The target was a DUF4886 domain-containing protein from Verrucomicrobiales: MKKYLLIIFHLCLLSNVAVAEEKTRILFVGNSYTGQVRGAVTKLFAASPEGKSTELEFVTPGGKTLAFHLANEATTKKIKEGNWDFVVLQDQSQTPAVFPKKFEEAAVKLDKLIDASGAKTVFYQTWGRRDGDKANPKLFPTYESMQKKLSKSYLSAAKRCKARLAPVGDTWSLVRKENPKLGRELYRKDGSHPSAKGAYLAACVFYATIFEKSPGKVGFAGGLSEDERRVVSEALKKTL

The starting binder was a 112-residue nanobody: EVQLVESGGGLVQAGGSLRLSCVASGIIDSLNNAAWYRQPPGNERDWVATIIEDSTTYADSVKGRFTVSRDNAKNTLYLQMNSLEPEDTATYYCWDDFHSIWGQGTLVTVSS

Computed backbone of the complex, before any changes:
Amino acid sequence: MKKYLLIIFHLCLLSNVAVAEEKTRILFVGNSYTGQVRGAVTKLFAASPEGKSTELEFVTPGGKTLAFHLANEATTKKIKEGNWDFVVLQDQSQTPAVFPKKFEEAAVKLDKLIDASGAKTVFYQTWGRRDGDKANPKLFPTYESMQKKLSKSYLSAAKRCKARLAPVGDTWSLVRKENPKLGRELYRKDGSHPSAKGAYLAACVFYATIFEKSPGKVGFAGGLSEDERRVVSEALKKTL
Amino acid sequence: EVQLVESGGGLVQAGGSLRLSCVASGIIDSLNNAAWYRQPPGNERDWVATIIEDSTTYADSVKGRFTVSRDNAKNTLYLQMNSLEPEDTATYYCWDDFHSIWGQGTLVTVSS
């Protein structure tokens, strides 16, 4: 009688205490390159075993840099006080290529704030403009020239901070090489911002980087055919 | 409809100065990431200068003579052009990088 009563009471206590769901809390800090993949990240994570127990928040003022975020009290307060497991950092699309020192200085300082809060930094390595950078055409006349510099700058920051790298840009580059038609369709008409297909690719990379697993076969396809999703999946395997 | 409107062009003597303005409206609520181009008569558009937040870059041919700046309150991009030379004669275009939208252009003629 006492022994079974203690077991029942102990099970009730464990049941009541263990009911609190542990959710992975992820903050995304960037601009439109982050804001415009938000929908795909949310849908992919919700449809996936590891991702369905996540809380996602986004701070994505259009066109802003990490240097802006570092100087913005609202952003730094949210990093410090939000009890995040991961904070994803994305700098303005051209800044890591054109001003790599400005990028890395802001990235390192933000990483220090993230580390002090107990969270892990994830660097969102972005993709180059579809046909080169029209705002910096001498430096980056082609996609390949821009992507090479973006990839180098983000890798350098990730190594320096001992942080994770989400290789969206390198995965994007491989898709362009392996399926040029799909590669061009990763962009909106402006040759810069991500299409629904580009956002799907980014979401897959974030999933794999954060949970250290491919998303697998899930109920979200991002408007890609099965063959197109296979191209993305194969590229992702090569960049992780 | 989105618009970029350049102004401040005109005829100026060599060694002179002009300030171009580019006023944004519509969906362009800031010129945070923007550029100036120019198209000399009978030639293609050439890049002149870029601004990304507080950081600027310049074509070698204008470095030290031209300065790009922005007034967020007026949603306006400026190009200050000093020590003008006849080879600076062109139609000058503002370009909003975020939306990939060109302005109408403003003509600058530098006489010798």

Residues were numbered sequentially along each chain, not by an antibody scheme. The site on the target consisted mostly of loops, including Gly62 to Thr65, Gln92 and Gln94, Arg129, Lys134 to Leu139, and Asp190 to His193, together with Val98, Phe99 and Lys102 in helices. The nanobody met it with all three CDRs and with framework residues Tyr37 and Trp47. All structures and binding effects described here came from computation rather than measurement. Each variant was made from, and compared with, the best design up to that point, termed the baseline.

With serine in place of Thr57 in CDR2, the target was predicted to be bound less well than by the baseline. Serine kept the hydrogen bond to target Asn136 but gave up the packing against target Phe99, presumably for want of threonine's methyl group. Binder Asp97 also lost its hydrogen bond to target Gln94.

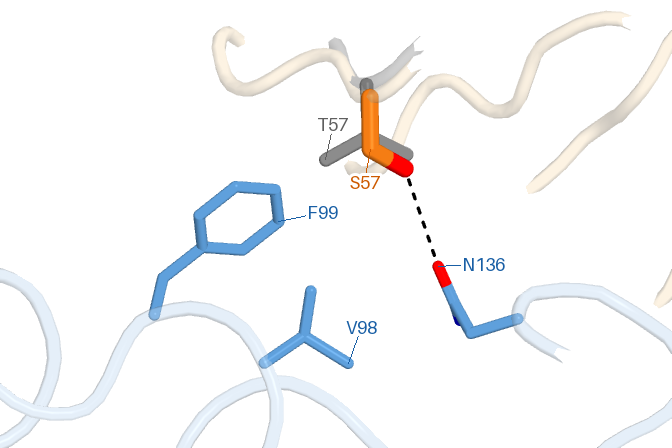
Serine (orange) in place of binder Thr57 (gray), with target Val98, Phe99 and Asn136 in blue. Here and below, any dashes link polar atoms that lie close in one sampled model; the description keeps to bonds found in a majority of the models.

Two changes were made together, phenylalanine in place of Asp29 in CDR1 and methionine in place of Thr57, and predicted binding declined. Neither residue at position 29 made a lasting contact. Methionine lay against target Val98, Phe99 and Leu139 but did not bond to Asn136. Wider hydrophobic contact may not have repaid the lost hydrogen bond, although neither change was tested alone.

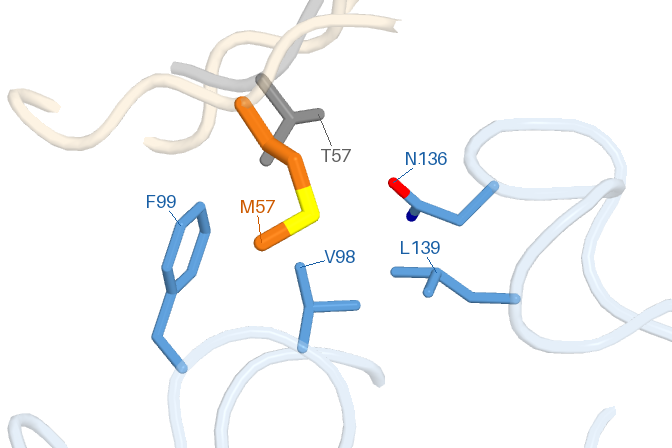
Methionine in place of Thr57, with target Val98, Phe99, Asn136 and Leu139.

Bearing tyrosine in place of Phe98 in CDR3, the binder held the target with about the same computed strength. The ring still rested on target Ser32, Gly62 and His193, though no longer on Gly63. The added hydroxyl brought no new hydrogen bond, and phenylalanine was retained.

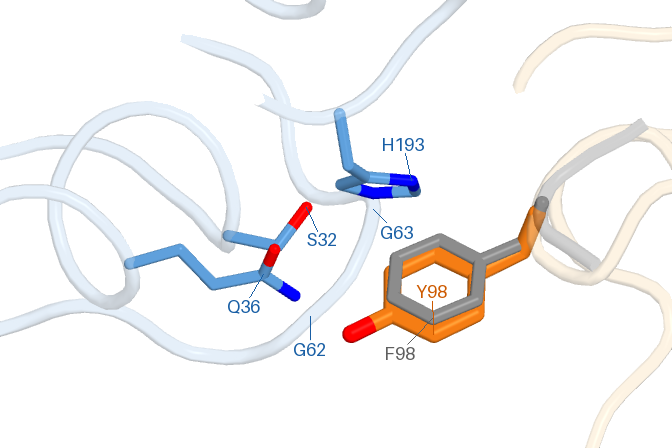
Tyrosine in place of Phe98, with target Ser32, Gly62, Gly63 and His193.

The model suggested that tyrosine in place of Asp97 in CDR3 left affinity far lower than before. Aspartate had formed a hydrogen bond with target Gln94 and a salt bridge with target Arg129. The variant could not be placed reliably on the target, so a poor fit of the bulky ring among these polar groups remained an inference.

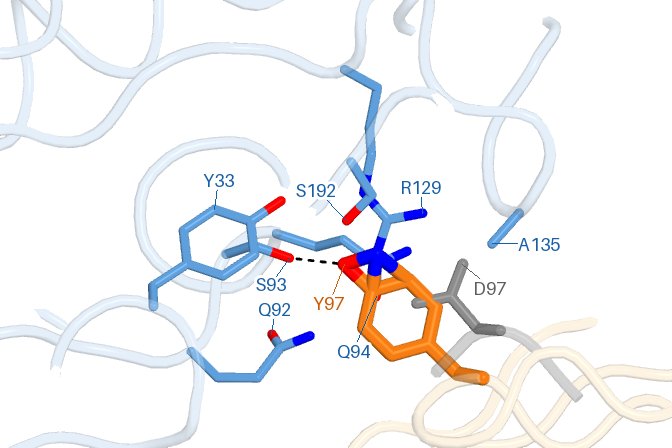
Tyrosine in place of Asp97, with target Gln92, Gln94, Arg129 and Ala135.

A variant with proline in place of Thr50 in CDR2 and tryptophan in place of Phe98 fell far short of the baseline in predicted binding. No dependable bound structure emerged. Proline lacks the hydroxyl that probably supplied threonine's hydrogen bond to the backbone of target Ala135, and tryptophan may have been too large beside target His193. Either change, or both, could have been responsible.

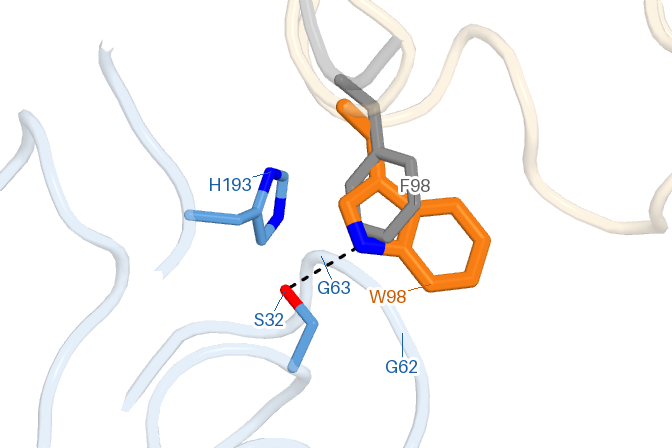
Tryptophan in place of Phe98, with target Ser32, Gly62, Gly63 and His193.

Tyrosine in place of Glu53 with leucine in place of Ser55, both in CDR2, greatly destabilized the modelled complex. Glutamate had bonded to the backbone and side chain of target Thr65, and serine to target Lys102. Removing these polar partners was a plausible cause, but the variant's position was too uncertain to show what replaced their contacts.

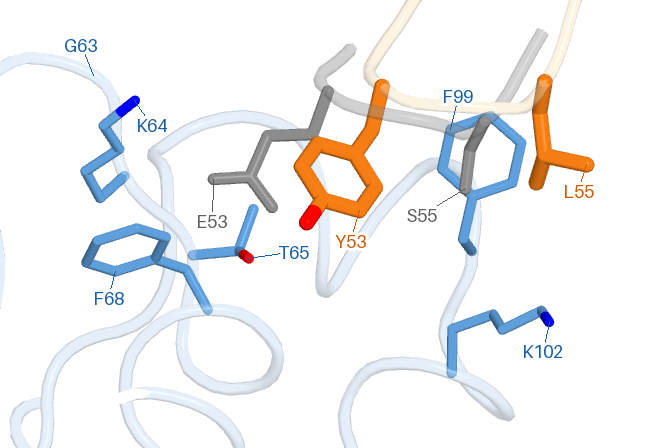
Tyrosine in place of Glu53 and leucine in place of Ser55, with target Lys64, Thr65, Phe99 and Lys102.

With threonine in place of Ser55, the target was expected to be held more weakly. Contact with target Phe99 persisted, but the hydrogen bond to target Lys102 disappeared. Threonine's branching may have kept its hydroxyl from pointing as serine's had.

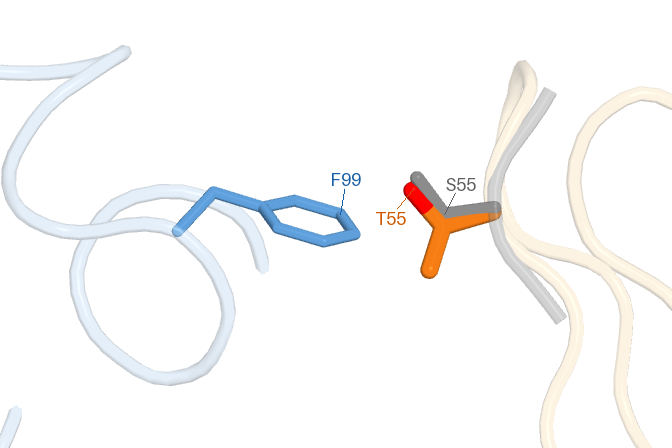
Threonine in place of Ser55 beside target Phe99, with the old binder laid onto the new pose.

The next change put histidine in place of Asp97, and the computed outcome was a steep decline. As with tyrosine, no trustworthy binding geometry was found, which again suggested that a ring was poorly tolerated near target Gln94 and Arg129.

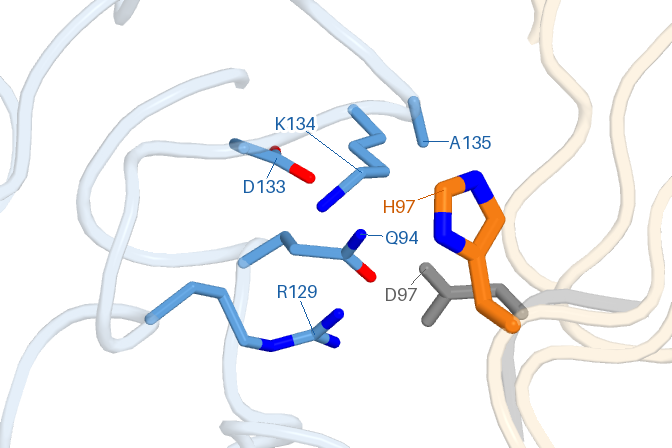
Histidine in place of Asp97, laid onto the earlier design's pose, with target Gln94, Arg129 and Asp133.

Carrying aspartate in place of Ser55, the nanobody was predicted to bind less strongly. A salt bridge replaced the hydrogen bond to target Lys102, but binder Glu53 lost its packing against target Lys64, and binder Phe98 its contact with target His193. The local pairing of charges apparently did not offset the losses elsewhere, and the starting design remained the baseline.

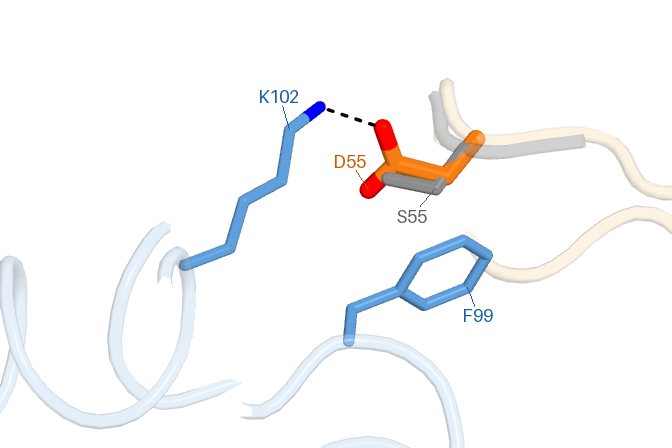
Aspartate in place of Ser55, with target Phe99 and Lys102.

Modelling indicated that isoleucine in place of Asn32 in CDR1 raised affinity. Asparagine had donated a hydrogen bond to the backbone of target Gly63, whereas isoleucine packed against that residue, and binder Trp47 gained contact with target Lys138. Glycine leaves its backbone accessible, and covering it with a nonpolar group may have been worth more than a bond that competes with water. The change was carried forward.

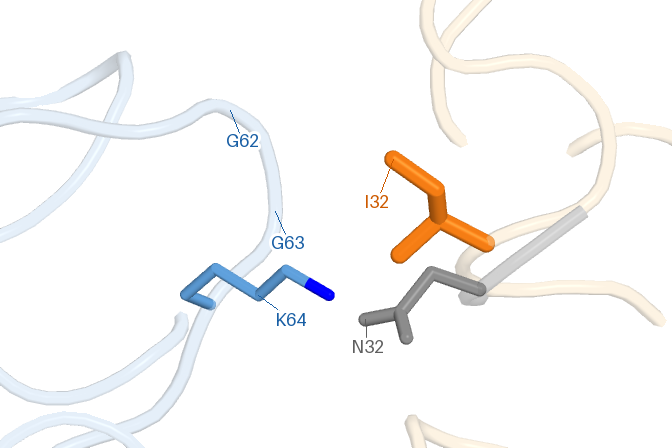
Isoleucine in place of Asn32, with target Gly62, Gly63 and Lys64.

The variant with arginine in place of Thr57 outperformed the new baseline in predicted binding. In that baseline, threonine had touched only target Phe99. Arginine stretched across target Val98, Phe99 and Leu139 and formed a hydrogen bond with Asn136. Its aliphatic stem and polar tip seemed to combine what methionine and serine had each offered separately, and it joined the baseline.

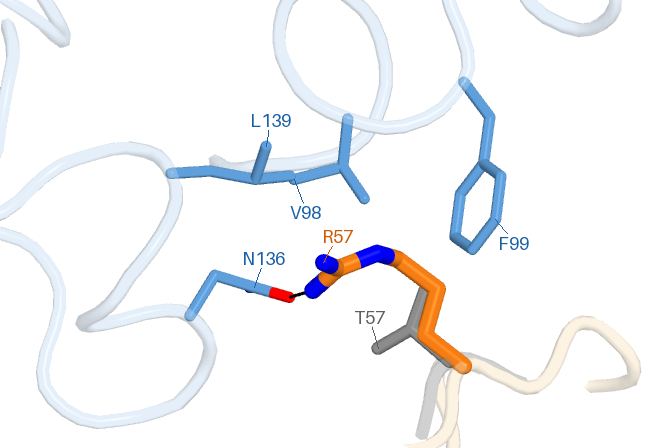
Arginine in place of Thr57, with target Val98, Phe99, Asn136 and Leu139.

Leucine in place of Glu53 severely destabilized the computed complex. Leucine sat against target Thr65 and Phe99 but could not reproduce glutamate's hydrogen bonds to Thr65. Binder Asn33 and Trp47 also lost their bonds to the target backbone at Gly63 and Ala135, respectively. A new salt bridge from binder Asp60 to target Lys138 evidently did not compensate, and glutamate stayed.

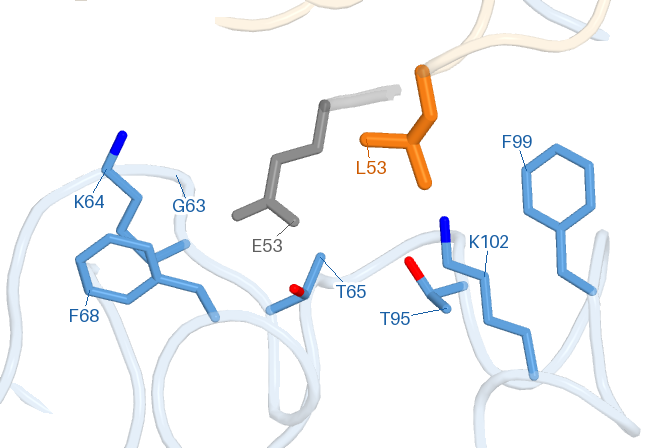
Leucine in place of Glu53, with target Lys64, Thr65, Phe99 and Lys102.

With serine in place of both Asn33 in CDR1 and Asp97, the binder was predicted to hold the target more strongly. Position 33 traded its hydrogen bond to the backbone of target Gly63 for one to target Gln94. Binder Ser97 kept the bond to Gln94 and reached target Arg129 through its own backbone. The salt bridge was gone, but so was a likely repulsion from target Asp133. Binder Ala35 and Trp95 gained contact with target Ala135, and binder Ile52 with target Val98, as though smaller side chains allowed a closer fit. Neither change could be credited alone, and both were kept.

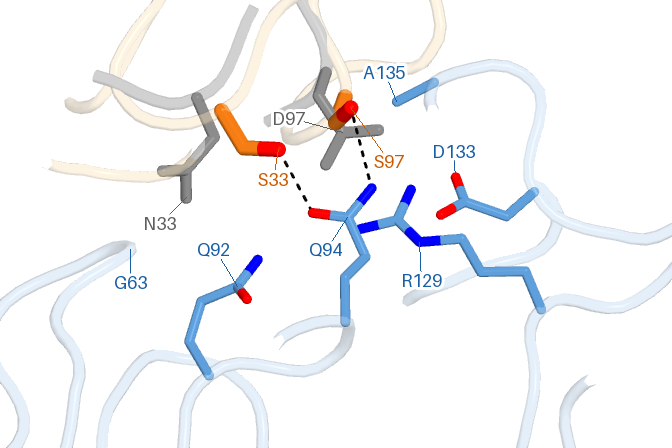
Serine in place of both Asn33 and Asp97, with target Gly63, Gln94, Arg129 and Asp133.

According to the model, leucine in place of Ser100 in CDR3 left affinity far lower. Serine had rested against target Asp190 and bonded to its backbone. Leucine touched target Asp190 and Ser192 but lost that bond, which probably outweighed both the added packing and a new hydrogen bond from binder Ser97 to target Arg129. The change was not kept.

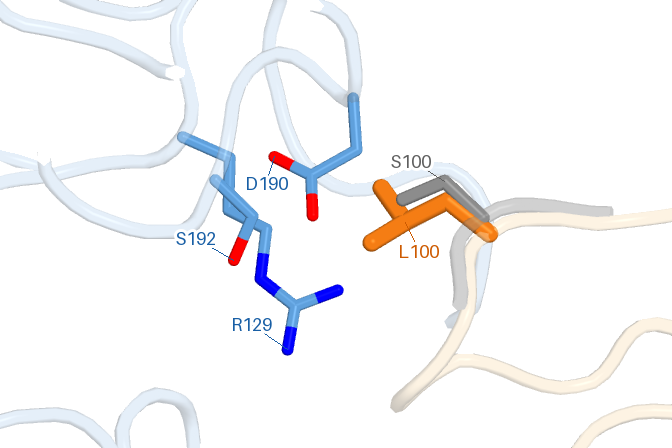
Leucine in place of Ser100, with target Arg129, Asp190 and Ser192.

The best design, predicted to bind far better than the start and with a confidently modelled interface, carried Ile32, Ser33, Arg57 and Ser97: EVQLVESGGGLVQAGGSLRLSCVASGIIDSLISAAWYRQPPGNERDWVATIIEDSTRYADSVKGRFTVSRDNAKNTLYLQMNSLEPEDTATYYCWDSFHSIWGQGTLVTVSS

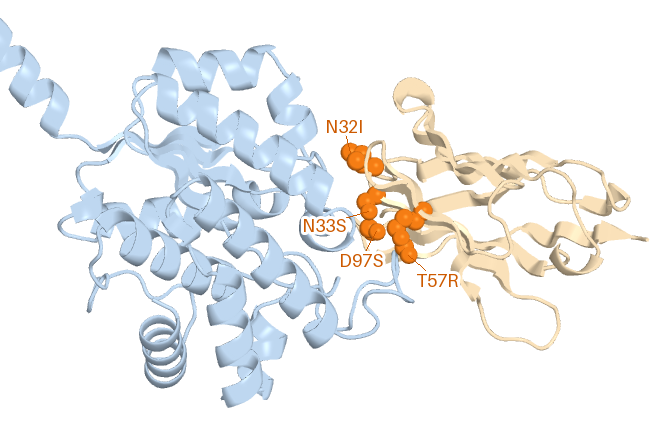
The whole final complex, with the target pale blue, the binder pale orange and the side chains that differ from the start as orange spheres.

Overall, the predictions favored a binder that added packing while preserving key hydrogen bonds. They preferred a nonpolar residue at position 32 against target Gly63, and a long, polar-tipped one at 57 spanning target Phe99, Leu139 and Asn136. Glutamate suited position 53 beside target Thr65, and either phenylalanine or tyrosine suited 98. Serine was favored jointly at 33 and 97 around target Gln94, at 55 facing target Lys102, and at 100 against target Asp190. Binder Tyr37, Trp47 and Thr50 completed the interface by bonding to the target backbone at Lys134 and Ala135. The predictions argued against rings at 97, against leucine at 53 or 100, and against even modestly larger residues at 55, including one that gained a salt bridge.